Nanobody replacements against 8-oxo-dGTP diphosphatase

A phenylalanine on a strand is the only aromatic residue at this site on the target, a gammaproteobacterial 8-oxo-dGTP diphosphatase. The site also spans other strands, loops and helical segments. Structures and outcomes here are all computed: a prediction of the interface judges each variant, with no experiment behind it.

Target sequence: MPNTEVNPCVHVAVGVVFNSQGQILIARRHEGAHQGGLWEFPGGKVELGESVCEALLRELDEELGISIHTDRCVQLIEIQHSYTDKDVLLDVWLVSEFTGEAVGKEGQPLCWVTPDKLSEYQFPKANEAIIDAILNGLNEK

Starting nanobody: DVQLQESGGGLVQAGGSLRLSCAASGSLSRFYVVGWWRQAPGKEREFVARILLSGRTELADSVKGRFTISIDSAENTLALQMNRLKPEDTAVYYCFAFRGREYWGQGTQVTVSS

Both chains are numbered sequentially, without an antibody numbering scheme. Every replacement is in the binder, and each variant is compared with the baseline, the best design so far.

1. Q: The binder's L53, in CDR2, rests against the target's L76, G137 and L138. What does L53D do? A: It scores below the baseline, which stays as it is. The variant has no reliable docked arrangement. Aspartate probably suits this nonpolar patch poorly, since its charge would lose water without finding a partner.

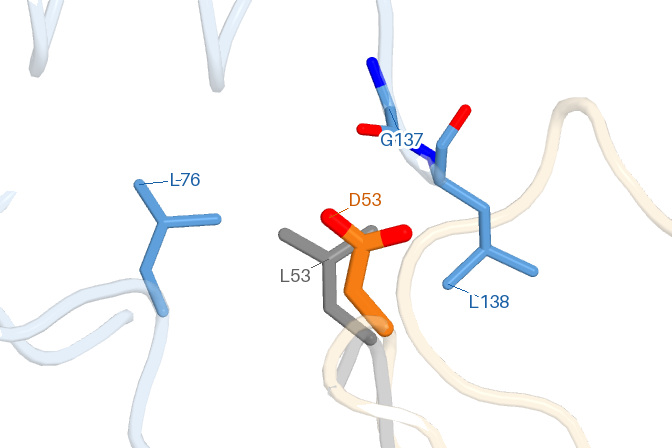
L53D laid onto the earlier pose near target L76, G137 and L138, with the old side chain gray, the new one orange and target residues blue. Each close-up shows one of several predicted models, with close polar atoms joined by dashes; the text follows the consensus of the predictions, so the two can differ.

2. Q: The binder's Y32, in CDR1, touches target F18, L94 and I134 and hydrogen bonds to the I134 backbone. How does Y32V fare? A: It ranks lower and is set aside. The prediction cannot place the binder with confidence. Valine is hydrophobic, but it is likely too short to fill the space the ring occupies.

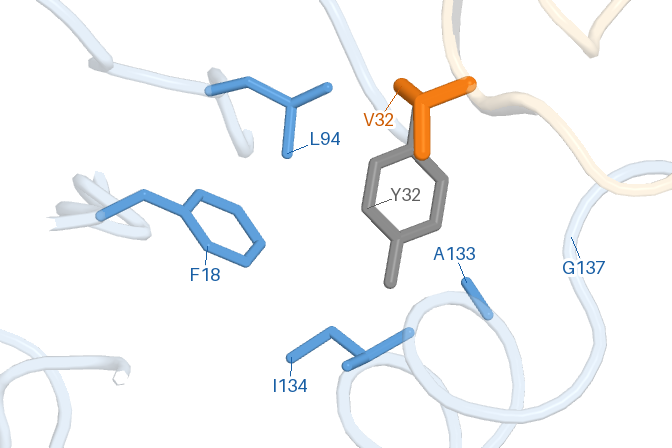
Y32V laid onto the earlier pose, with target F18, L94 and I134.

3. Q: What happens with Y32R, at the same tyrosine beside target F18, L94 and I134? A: Computed binding goes down, so tyrosine stays. The pose is again uncertain. Arginine has length and can donate hydrogen bonds, but a flexible, charged chain is plausibly a poor substitute for a ring among hydrophobic neighbors.

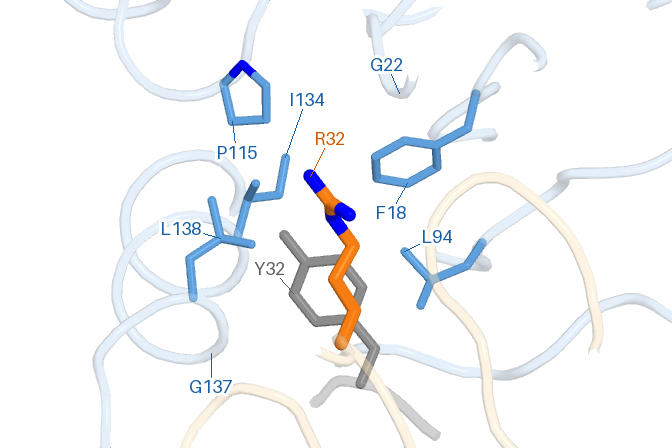
Y32R with target F18, L94, I134 and L138.

4. Q: The binder's G100, in CDR3, only grazes target F18, N19 and G22. What follows from G100T? A: The variant scores far above the baseline and takes its place. T100 packs against target F18, G22 and L138. Elsewhere, binder R50 gains hydrogen bonds to the backbone of target D71 and C73. Binder Y32 trades its packing on F18 and I134 for G137, and binder L53 leaves L76. Threonine probably fills space that glycine leaves empty and may stiffen the loop, though the wider shifts could also contribute.

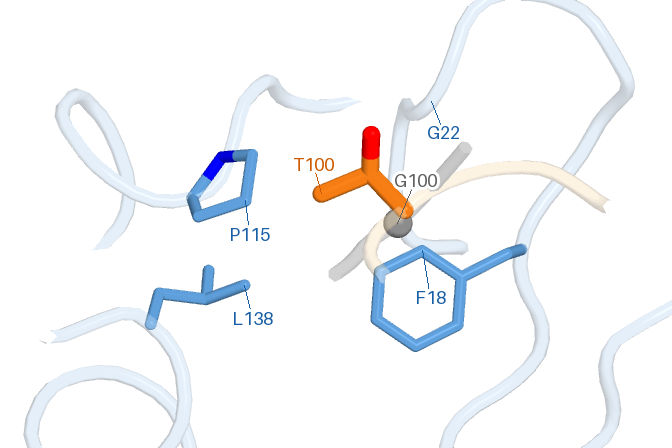
G100T with target F18, G22, P115 and L138.

5. Q: With T100 in place, binder Y32 lies against target L76, L94, G137 and L138, still hydrogen bonded to the I134 backbone. How does Y32R do in this setting? A: It ranks far lower, and the baseline is unchanged. No dependable pose emerges. The surroundings remain nonpolar, so burying a charge is again the likely cost.

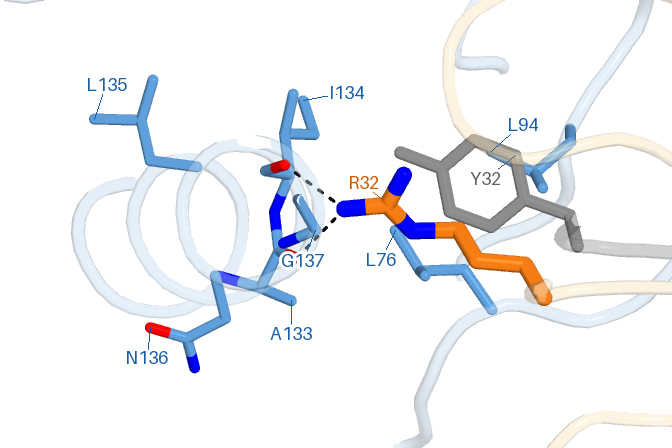
Y32R with target L76, L94, I134 and G137.

6. Q: The binder's E102, in CDR3, packs against target R72 and S96, with a salt bridge to the first and a hydrogen bond to the second. What is the effect of E102W? A: It is computed to be strongly unfavorable and is dropped. The model finds no convincing placement. Tryptophan cannot form the salt bridge, and its bulk may fit this polar spot badly.

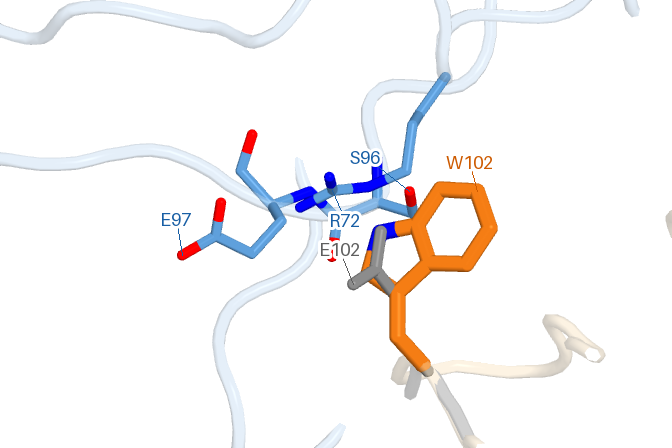
E102W laid onto the earlier pose, with target R72, S96 and E97.

7. Q: Y32F removes the hydroxyl from the binder tyrosine that touches target L76, L94, G137 and L138 and hydrogen bonds to the I134 backbone. How does it compare? A: Computed binding goes up, and F32 joins T100 in the baseline. Phenylalanine keeps the same packing partners without the hydrogen bond. The ring thus seems to be what matters, and the hydroxyl may cost more to strip of water than its bond repays.

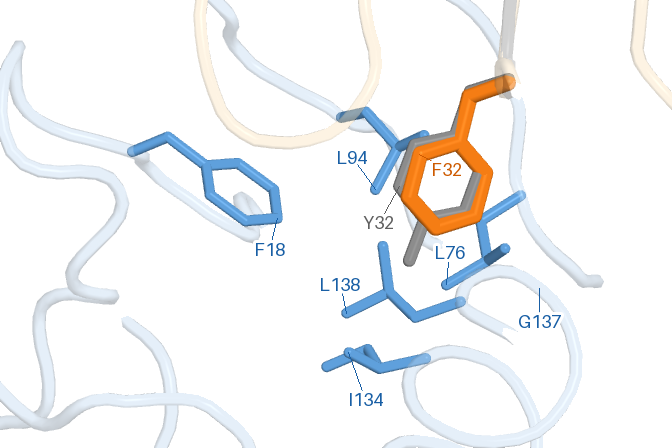
Y32F with target L76, L94, I134, G137 and L138.

8. Q: The binder's R50, in CDR2, hydrogen bonds to the backbone of target D71 and leans on V74. Where does R50F rank? A: Far below the baseline, so arginine remains. The complex is not confidently predicted. Phenylalanine could in principle pack against valine, but its side chain has no hydrogen bond to offer the backbone, which may explain the drop.

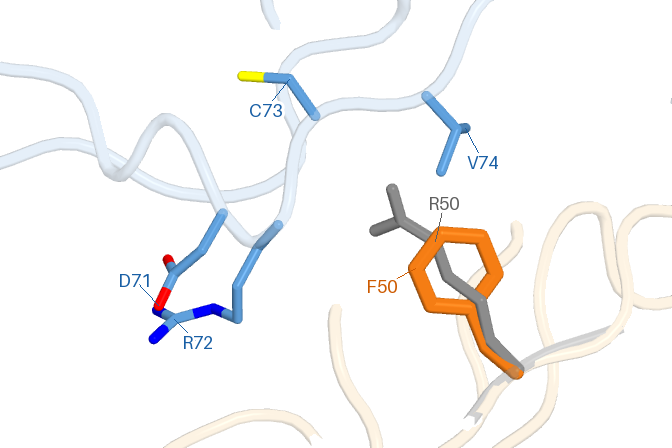
R50F laid onto the earlier pose, with target D71, R72, C73 and V74.

9. Q: And R50Y, replacing the same arginine at target D71 and V74? A: This variant also scores far lower and is not kept. Its docking is unresolved. Tyrosine can donate a hydrogen bond, so the failure of both rings suggests that arginine's reach, flexibility or positive charge matters here.

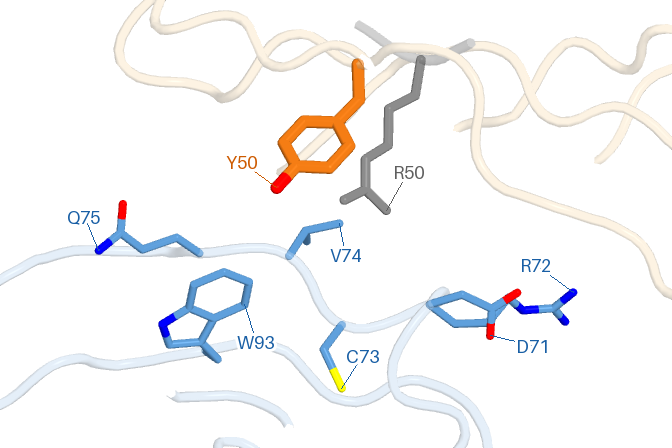
R50Y with target D71, R72, C73 and V74.

10. Q: The binder's R99, in CDR3, packs against target L138, hydrogen bonds to its backbone and forms a salt bridge with E140. What does R99Y bring? A: Computed binding falls sharply, leaving the baseline as it is. There is no trustworthy pose to inspect. Tyrosine gives up the charge that pairs with E140 and probably cannot reproduce arginine's hydrogen bond geometry.

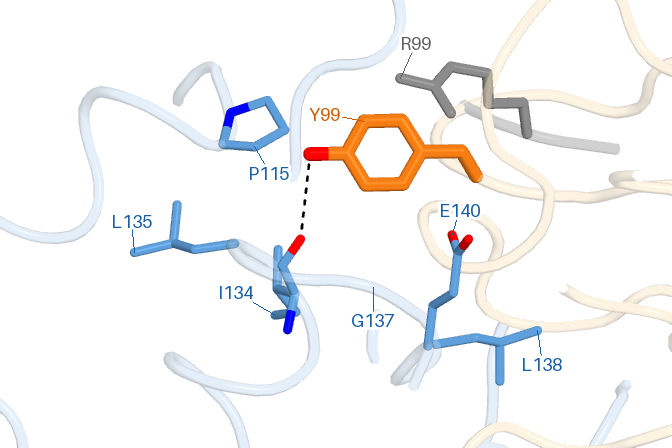
R99Y with target L135, G137, L138 and E140.

11. Q: The binder's F32 sits against target L76, L94, G137 and L138. How does F32I perform? A: It is computed to be very unfavorable, and phenylalanine stays. The binder's position is left in doubt. As with valine, the likely problem is shape, since a side chain that branches next to the backbone covers less surface than a flat ring.

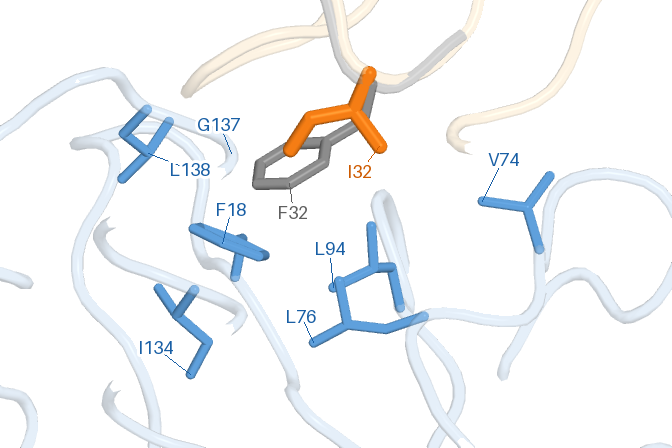
F32I laid onto the earlier pose, with target L76, L94, G137 and L138.

12. Q: Binder E102 has its salt bridge to target R72 and its hydrogen bond to S96, and also lies near the like-charged E97. What comes of E102Q? A: The variant ranks far lower and is discarded. It yields no reliable arrangement. Glutamine keeps roughly the size and some of the hydrogen bonding, so the negative charge facing R72 appears to outweigh any relief of repulsion from E97.

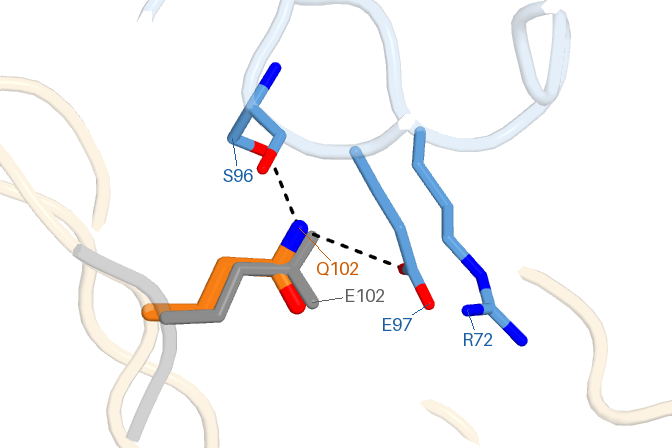
E102Q with target R72, S96 and E97.

13. Q: The binder's R101, in CDR3, touches target S20. How does R101I turn out? A: It scores above the baseline and is carried forward with F32 and T100. I101 packs against target S20 and Q21. Binder E102 no longer sits close to target E97, while binder F96 loses its contact with target R72. Arginine has no salt bridge to give up here, so a compact side chain may simply fit this loop better. The eased repulsion could also help.

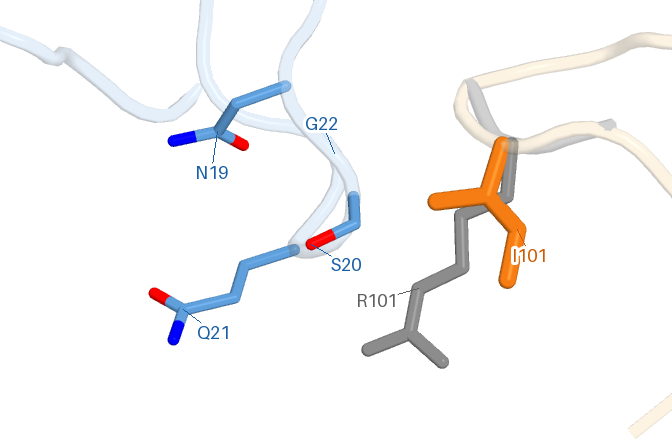
R101I with target N19, S20, Q21 and G22.

14. Q: With I101 present, binder F32 still contacts target L76, L94, G137 and L138. What does F32I do now? A: Computed binding goes down steeply, and the baseline holds. This time there is a pose to read: I32 reaches L94 and L138 but misses L76 and G137. Binder W37, I101 and W104 lose their contacts with target D71, S20 and R72, respectively, and binder E102 comes near target E97 again. The ring apparently spans the patch in a way that helps seat the whole binder.

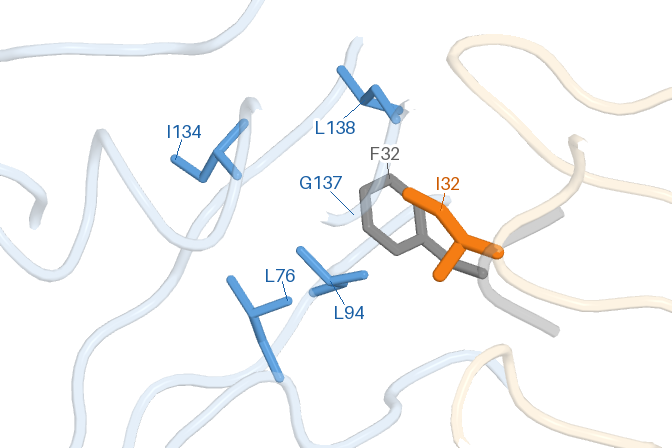
F32I with target L76, L94, I134, G137 and L138.

15. Q: Binder E102 packs against target R72, S96 and E97, keeping its salt bridge to R72 and hydrogen bond to S96. What results from the charge reversal E102R? A: It scores far below the baseline and is not adopted. R102 touches S96 and forms a salt bridge with E97, but the R72 contact and the hydrogen bond to S96 are gone. Binder W37, F98 and I101 also lose their packing on target D71, L94 and S20, respectively. As with tryptophan and glutamine, losing the pairing with R72 seems costly, and a new salt bridge does not make up for it.

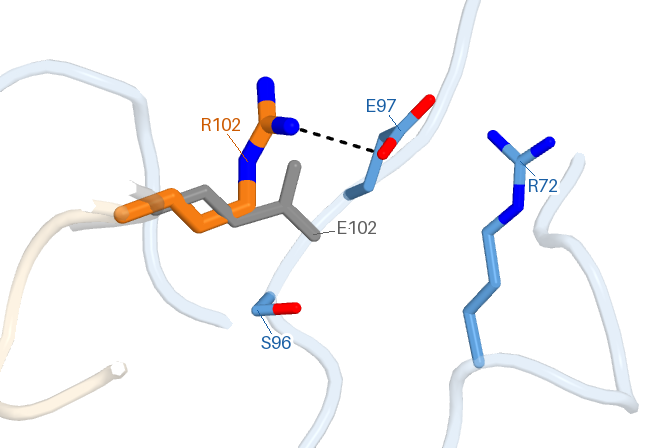
E102R with target R72, S96 and E97.

16. Q: The binder's F98, in CDR3, packs against target F18, L94 and S96. What is the result of F98Y? A: It ranks far lower, so F98 is retained. The prediction settles on no clear pose. The added hydroxyl may crowd a snug space or be buried without a partner, although no contacts are available to confirm either idea.

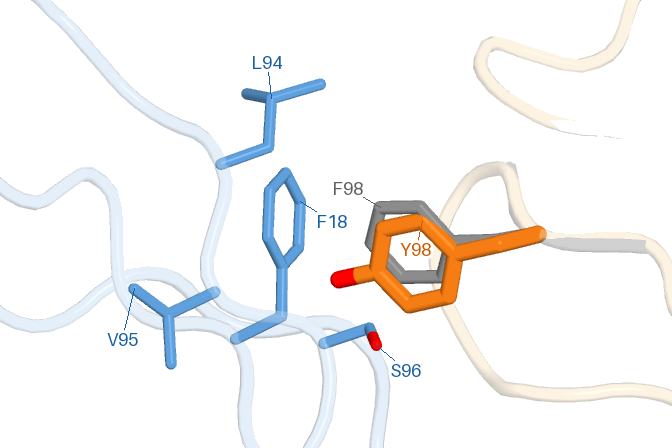
F98Y laid onto the earlier pose, with target F18, L94, V95 and S96.

The best design overall is Y32F+G100T+R101I. It ranks far above the starting nanobody, and its interface is predicted with confidence.

Final sequence: DVQLQESGGGLVQAGGSLRLSCAASGSLSRFFVVGWWRQAPGKEREFVARILLSGRTELADSVKGRFTISIDSAENTLALQMNRLKPEDTAVYYCFAFRTIEYWGQGTQVTVSS

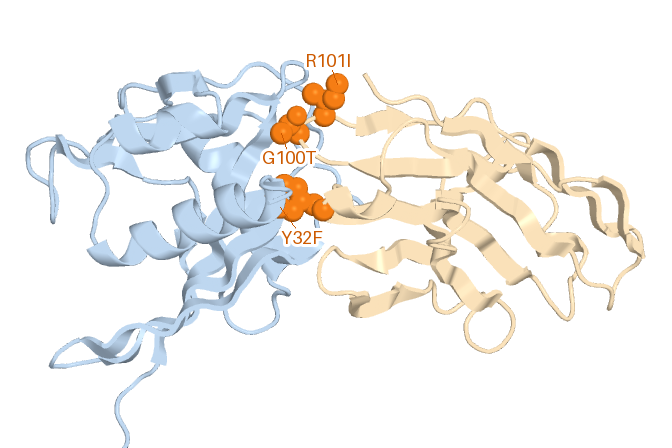
The final complex, with the target pale blue, the binder pale orange and the side chains that differ from the start as orange spheres.

For this target, the predictions favor a hydrophobic center with well-matched polar contacts around it. Phenylalanine is preferred at binder position 32, against target L76, L94, G137 and L138, and at 98, against F18, L94 and S96. Threonine at binder 100, reaching target F18, G22 and L138, gives the largest computed gain, and isoleucine at 101 suits the target loop at S20 and Q21.

Around this center, the predictions favor arginine at binder 50 for the target's D71 backbone, arginine at 99 for the L138 backbone, and glutamate at 102 for R72 and S96. Binder V33 and L52 on target V74, and framework W37 and W104 on target R72, complete the modelled interface, though no variant tests them.

The replacements to avoid, by these computations, are arginine or a branched aliphatic residue at 32, aspartate for the leucine at 53, tyrosine at 98, the tested aromatic rings at 50 and 99, and loss of the negative charge at 102.